User: The target is a bacterial protein annotated as a purine nucleoside phosphorylase. What site does this 72-residue minibinder face?

Target: MILVSACLLGVNCKYNGKNNKNQKIIDYLKDKRFIMVCPEQLGGLTTPRVACEIISGCGQDVLENKSKVLNKNGEDVTENFIKGAYETLKIAQDFNCKEAILKEKSPSCGVRQIYDGTFSGNLKDGCGVTAFILKSKGINLKNENDF

Starting binder: DEAFRRFKNDMENYVRVLKELLGGMGLSREEVREAEREFHYVARRYFRNYEGNVKKEYDFDDDRFLDYLFSQ

Predicted starting complex, target first:
């Protein structure tokens, strides 16, 4: 069973109500078992919603209460991101997921890069809140650039 | 009401995509049922977190709603 960021499969769960449909990932999954989730929706965030970034550090820092997730209007959505991360982990464990395909750059799902918290389009090395907790439990992470 | 409409729309988007993907895989009826049961598990978690945002105002039967979604 493979856990997949729902937007990569064509679900309209991005902050702006659009998707990140990726036909290469869809083709890869045609002979595999998968479950699709959006950790931000699982954490109780609406669609549409205001775009969010981790303000400093990475997803580990958020889980350790050393950083926050804010939206572009300055609202604190840290609890939603942490809730979504633990809900995603529970699903991955219940379905015995050994692998996850996650949306890169997302403050929740970024595997190798995330936005730097300035809301300026600048990237840094690091992983999102959900990506970190899955990785810490031994789940193998890929993003759309691995396909 | 507005929150419920958003939740319903979100779940409809998941079901649309799931049906599209499963339709392209040549699965047996039992394999489709299994995939639907797996989505029901995930959808209940969405509903519980959604309900936590709108606690008092709606009596909702999540199993009946999910069965309705897949009957379309």
């Amino acid at each position: 069973m493979i856990l997949v960021s729902a937007c990569l499969l064509g679900v309209n769960c991005k902050y702006n109500g659009k998707n990140n449909k990726n036909q290469k990932i869809i083709d890869y999954l045609k002979d595999k078992r998968f479950i699709m989730v959006c950790p931000e929706q699982l954490g109780g965030l609406t669609t549409p919603r205001v775009a969010c970034e981790i303000i400093s550090g990475c997803g580990q820092d958020v889980l350790e209460n050393k950083s926050k997730v804010l939206n572009k209007n300055g609202e604190d959505v840290t609890e939603n991101f942490i809730k979504g991360a633990y809900e995603t982990l529970k699903i991955a464990q219940d379905f015995n997921c050994k692998e996850a395909i996650l949306k890169e750059k997302s403050p929740s799902c970024g595997v190798r890069q995330i936005y730097d918290g300035t809301f300026s389009g600048n990237l840094k090395d690091g992983c999102g809140v959900t990506a970190f907790i899955l990785k810490s439990k031994g789940i193998n992470l890929k993003n759309e650039n691995d396909f | 009401d507005e929150a419920f409409r958003r939740f319903k729309n979100d779940m409809e988007n998941y079901v649309r995509v799931l049906k599209e993907l499963l339709g392209g895989m040549g699965l047996s009826r039992e394999e489709v049922r299994e995939a639907e049961r797996e989505f029901h598990y995930v959808a209940r978690r969405y509903f519980r977190n959604y309900e936590g945002n709108v606690k008092k105002e709606y009596d909702f039967d999540d199993d009946r709603f999910l069965d309705y979604l897949f009957s379309q």

Model: Two binder helices cover a nonpolar patch that includes target Val11, Phe34, Ile35 and Met36, bordered by charged residues. Structures and effects alike come from computational prediction, with nothing measured in a lab.

User: The first trial puts phenylalanine in place of binder Tyr50, which has no lasting target contact. Does it enhance binding?

Model: Yes, predicted binding improves, and the substitution is kept. Phe50 rests against target Thr46, as does binder Asp10. Losing the hydroxyl probably lets the ring settle there.

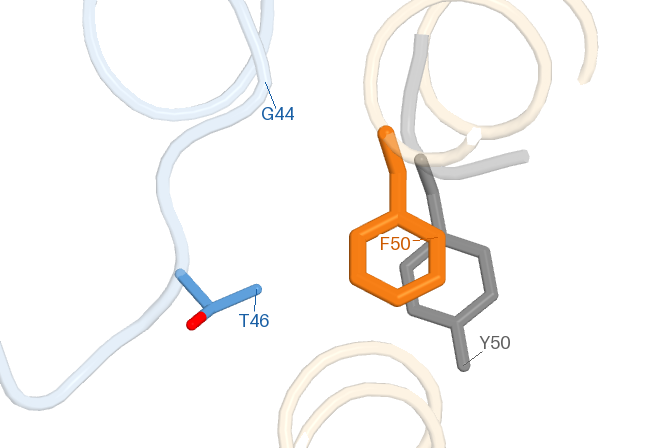
Phenylalanine (orange) in place of Tyr50 (gray), with target Gly44 and Thr46 (blue). These views use one predicted model apiece and draw its polar contacts as dashes; some don't hold up in repeat predictions, and the text doesn't count them.

User: Binder Phe39 grazes target Ile35. Should aspartate in its place count as a gain of binding?

Model: No, it loses predicted binding. Asp39 also grazes Ile35, but binder Arg6 loses target Pro48. A charge may be unwelcome in this nonpolar setting.

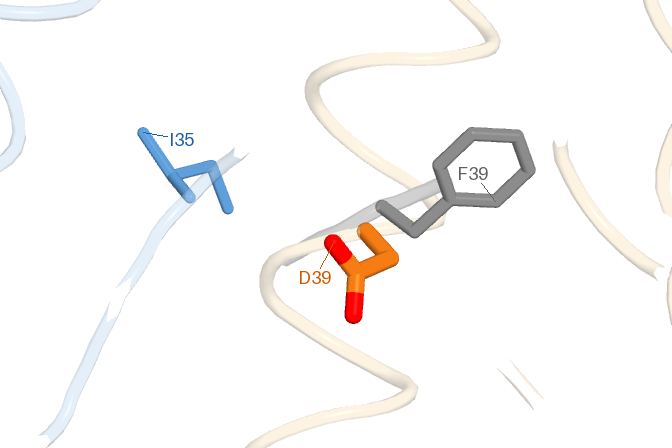
Aspartate in place of Phe39, with target Ile35.

User: How would you classify lysine in place of binder Gly52, which lacks a regular target partner?

Model: Neutral for predicted affinity, so glycine stays. Lys52 only brings a positive charge near target Lys83, with no favorable contact.

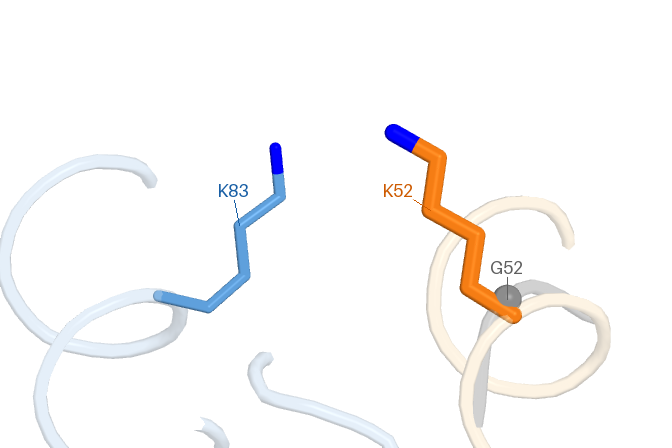
Lysine in place of Gly52, with target Lys83.

User: Binder Glu38 forms a salt bridge with target Arg33 and touches Phe95. Does aspartate in its place enhance binding?

Model: Yes, modelled binding improves, and Asp38 joins Phe50 in the best design so far. Both contacts persist, and binder Val42 now reaches target Phe95. The shorter acid may let the helix sit closer.

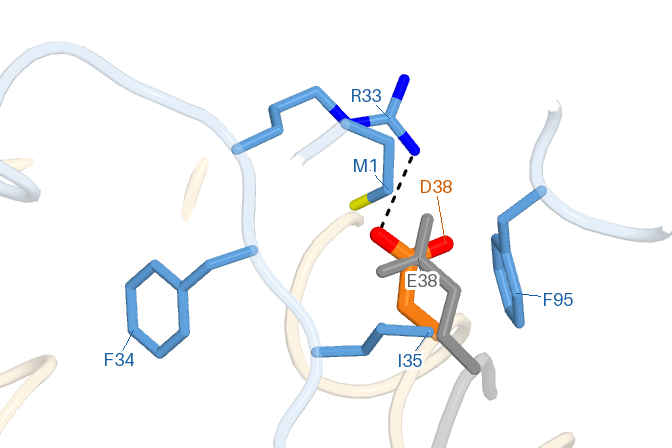
Aspartate in place of Glu38, with target Arg33, Ile35 and Phe95.

User: Binder Glu34 also pairs with target Arg33. Is aspartate in its place a gain?

Model: No, predicted binding is about the same, and Glu34 stays. Asp34 loses the salt bridge, which seems dispensable, perhaps because binder Asp38 already engages that arginine.

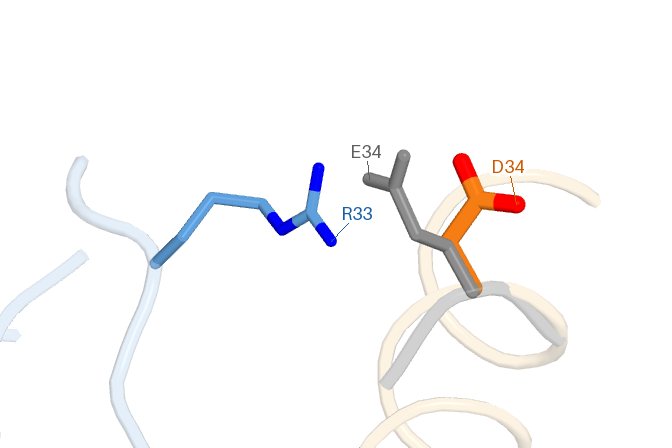
Aspartate in place of Glu34, with target Arg33.

User: Binder Tyr14 lies against target Ala6, Val11 and Met36, and hydrogen-bonds to Gln41 and the Cys38 backbone. Is histidine in its place enhancing, neutral or detrimental?

Model: Detrimental, by prediction. His14 keeps Val11 and Gln41 but loses the other partners. Its smaller ring probably cannot both fill the space and reach the backbone.

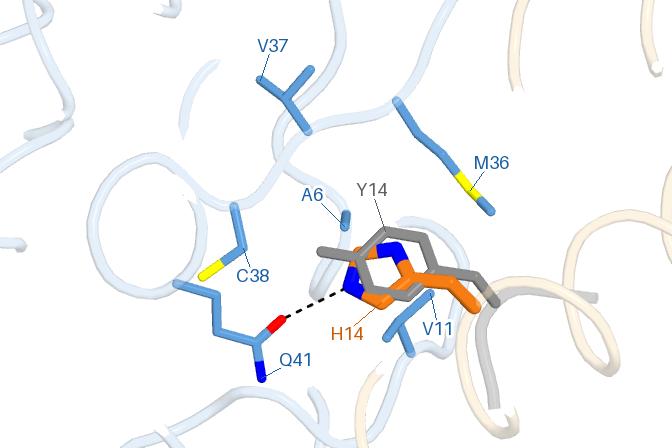
Histidine in place of Tyr14, with target Ala6, Val11, Met36, Cys38 and Gln41.

User: Binder Asn13 now only brushes target Val11 and Asn12. Does leucine in its place enhance binding?

Model: No, it reduces expected binding. Leu13 leans on Asn12, while binder Val17 loses target Leu9. A polar side chain may better suit the neighboring target amide.

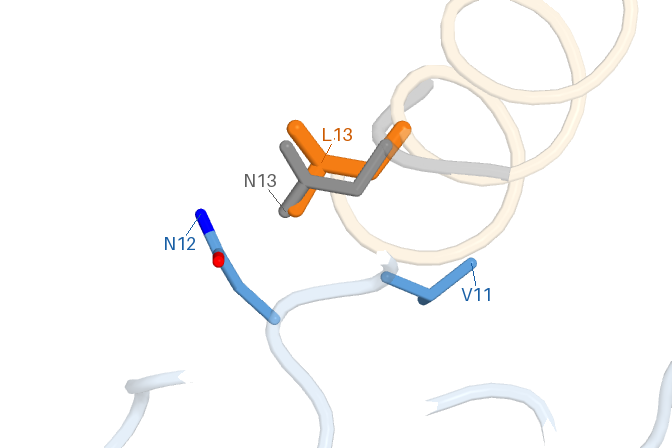
Leucine in place of Asn13, with target Val11 and Asn12.

User: Binder Met25 nestles against target Leu29, Lys30 and Phe34. Should lysine in its place be considered a gain?

Model: No, computed binding weakens. Lys25 hydrogen-bonds to the target backbone at Leu29, Lys30 and Lys32, but gives up packing against Leu29 and Phe34. The new bonds apparently fail to repay the lost nonpolar contact.

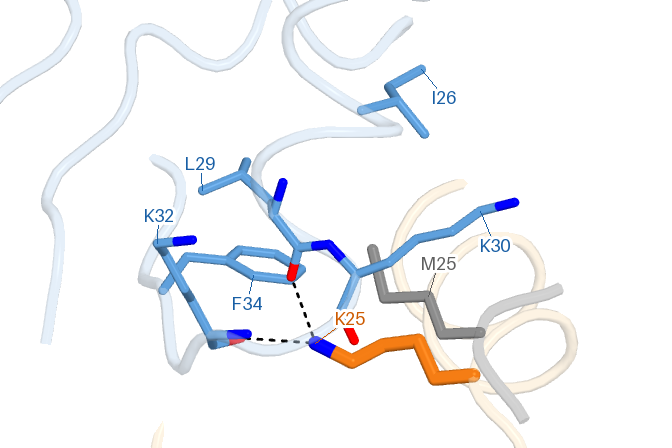
Lysine in place of Met25, with target Leu29, Lys30, Lys32 and Phe34.

User: Classify alanine in place of binder Glu34, the partner of target Arg33.

Model: Neutral in the prediction, and not carried forward. Ala34 makes no lasting target contact. Like aspartate here, it suggests that this salt bridge adds little.

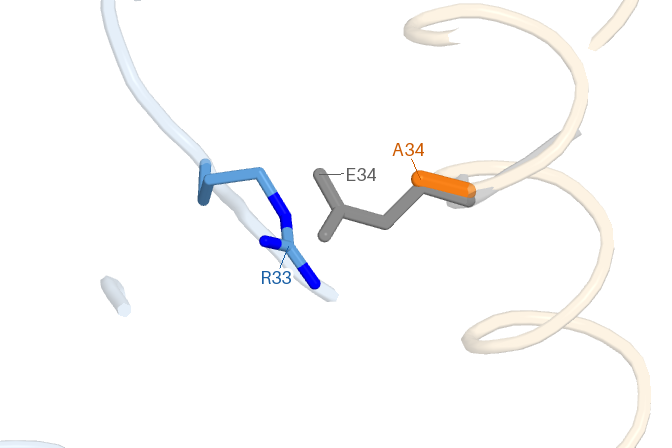
Alanine in place of Glu34, with target Arg33.

User: Does threonine in place of binder Tyr14, whose partners include target Val11, Met36, Cys38 and Gln41, enhance binding?

Model: No, predicted binding falls. Thr14 retains only Val11, and binder Val17 loses target Leu9 and Met36. Together with histidine, this suggests that the site needs tyrosine's bulk and reach.

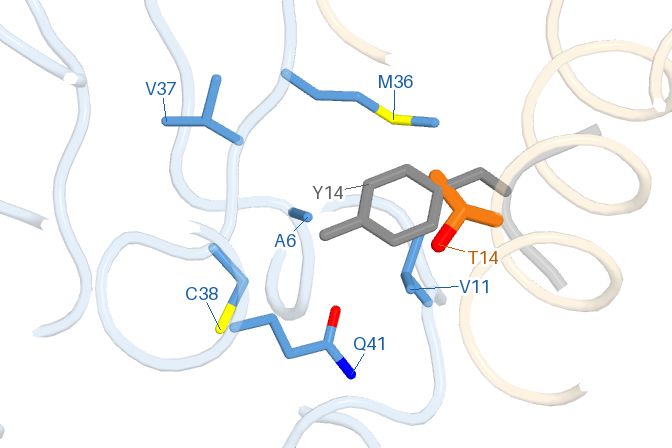
Threonine in place of Tyr14, with target Val11, Met36, Cys38 and Gln41.

User: Binder Arg6 currently skims target Thr46. Is lysine in its place a gain?

Model: No, modelled binding is essentially unaltered, so arginine stays. Lys6 keeps the charge but has no steady partner, and there was probably little contact to lose.

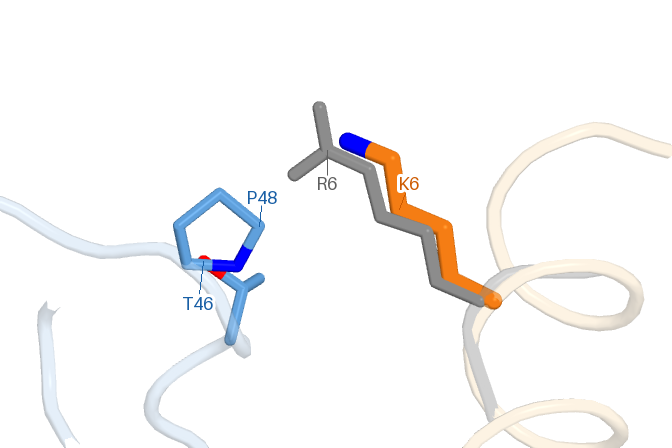
Lysine in place of Arg6, with target Thr46 and Pro48.

User: What is the effect of tyrosine in place of binder Gly24, which lightly contacts target Lys30?

Model: Neutral for computed affinity, so glycine remains. Tyr24 hydrogen-bonds to target Gln23 and Asp27 and lies against Ile26 and Lys30. These added contacts do not explain the lack of benefit.

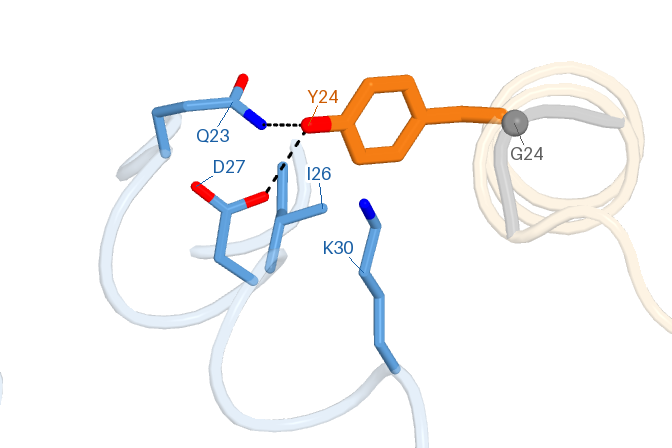
Tyrosine in place of Gly24, with target Gln23, Ile26, Asp27 and Lys30.

User: Binder Asp38 pairs with target Arg33 and touches Phe95. Does phenylalanine in its place enhance binding?

Model: No, it reduces predicted binding. Phe38 touches target Met1, Arg33 and Phe95, but cannot form the salt bridge. Charge pairing seems more valuable here than extra nonpolar surface.

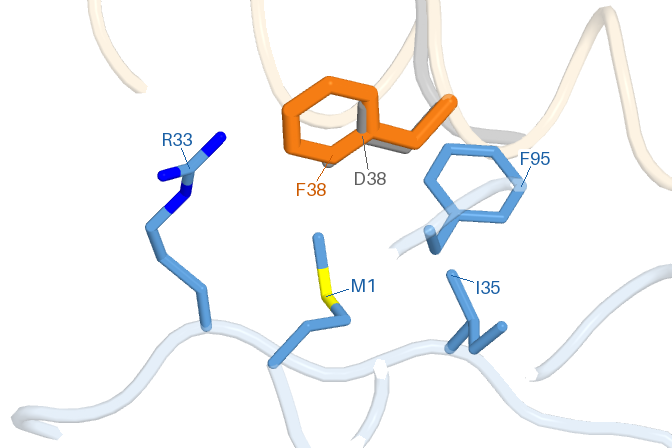
Phenylalanine in place of Asp38, with target Met1, Arg33 and Phe95.

User: Binder Tyr46 hydrogen-bonds to the target's Cys38 backbone and rests on Leu42. Should alanine in its place count as a gain?

Model: Yes, it gains predicted binding, and Ala46 enters the best design so far. It only grazes Leu42, but binder Arg6 regains target Thr46 and Pro48, and binder Asp10 bonds to target Gln41. Some other contacts lapse, yet removing the bulky ring may let the helices seat better overall.

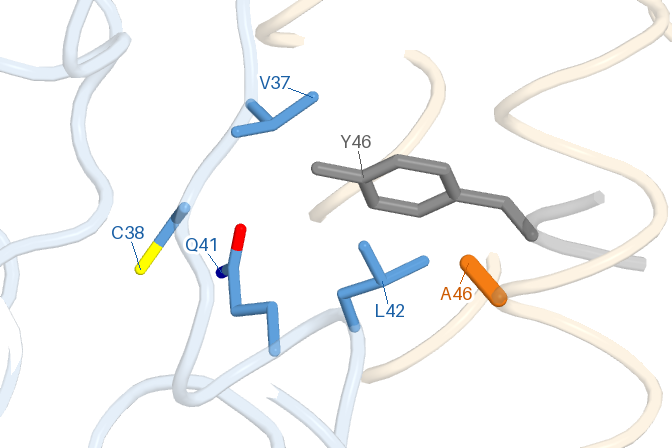
Alanine in place of Tyr46, with target Cys38, Gln41 and Leu42.

User: Binder Arg45 forms a salt bridge with target Glu87 and lies along Ile91 and the similarly charged Lys90. How does histidine in its place classify?

Model: Detrimental to expected affinity. His45 hydrogen-bonds to Glu87 and still touches Lys90, but the salt bridge and the Ile91 contact disappear. Arginine's charge and length probably outweigh any repulsion from Lys90.

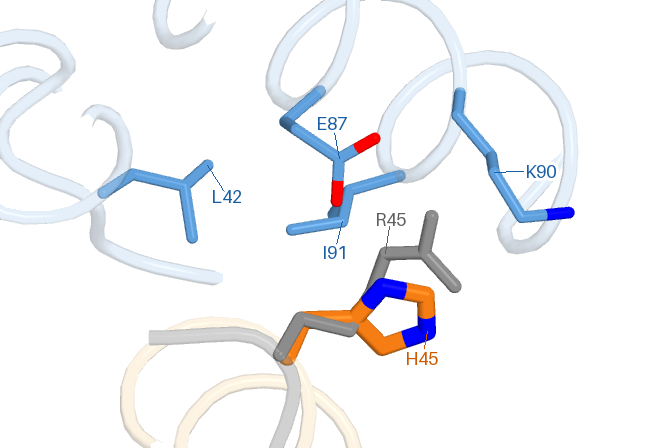
Histidine in place of Arg45, with target Glu87, Lys90 and Ile91.

User: Does arginine in place of binder Phe39, which just reaches target Ile35, enhance binding?

Model: No, predicted binding drops sharply. Arg39 presses on Ile35 and bonds to the target's Phe34 backbone, while binder Tyr14 loses target Ala6, Val11 and Cys38. Since either charge hurts here, Phe39 may support the binder's own packing or its alignment on the target.

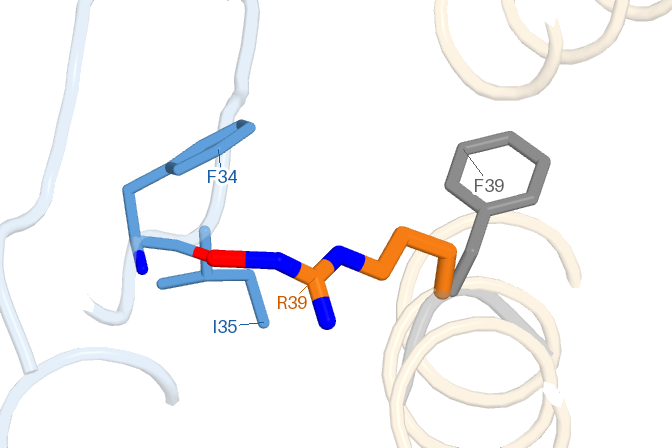
Arginine in place of Phe39, with target Phe34 and Ile35.

User: Which design is best overall?

Model: The one with phenylalanine in place of Tyr50, aspartate in place of Glu38 and alanine in place of Tyr46. It ranks far above the start, with a confidently predicted interface.

Its sequence: DEAFRRFKNDMENYVRVLKELLGGMGLSREEVREAERDFHYVARRAFRNFEGNVKKEYDFDDDRFLDYLFSQ

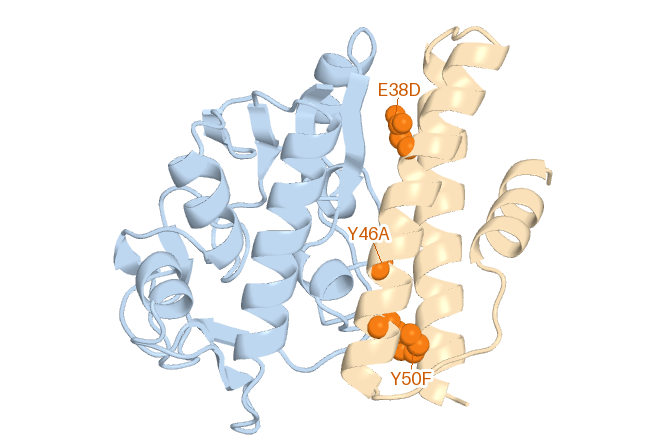
The whole complex, with the target pale blue, the binder pale orange and the substituted side chains as orange spheres.

User: What does this target want from a binder?

Model: On the binder's first helix, the predictions favor Tyr14, which combines ring packing with hydrogen bonds to target Cys38 and Gln41. Nonpolar binder residues Val17, Leu18, Leu21 and Met25 cover the patch around target Leu9, Phe34 and Met36, though of these only Met25 is varied.

On the second helix, they favor a short acid at 38 for target Arg33, arginine at 45 for target Glu87, a small side chain at 46, and phenylalanine at 39 and 50. Binder positions 6, 24, 34 and 52 tolerate the substitutions tried.

The predictions argue against a charge at binder position 39, smaller residues at 14, leucine at 13, lysine at 25, phenylalanine at 38 and histidine at 45, even where these bring new contacts.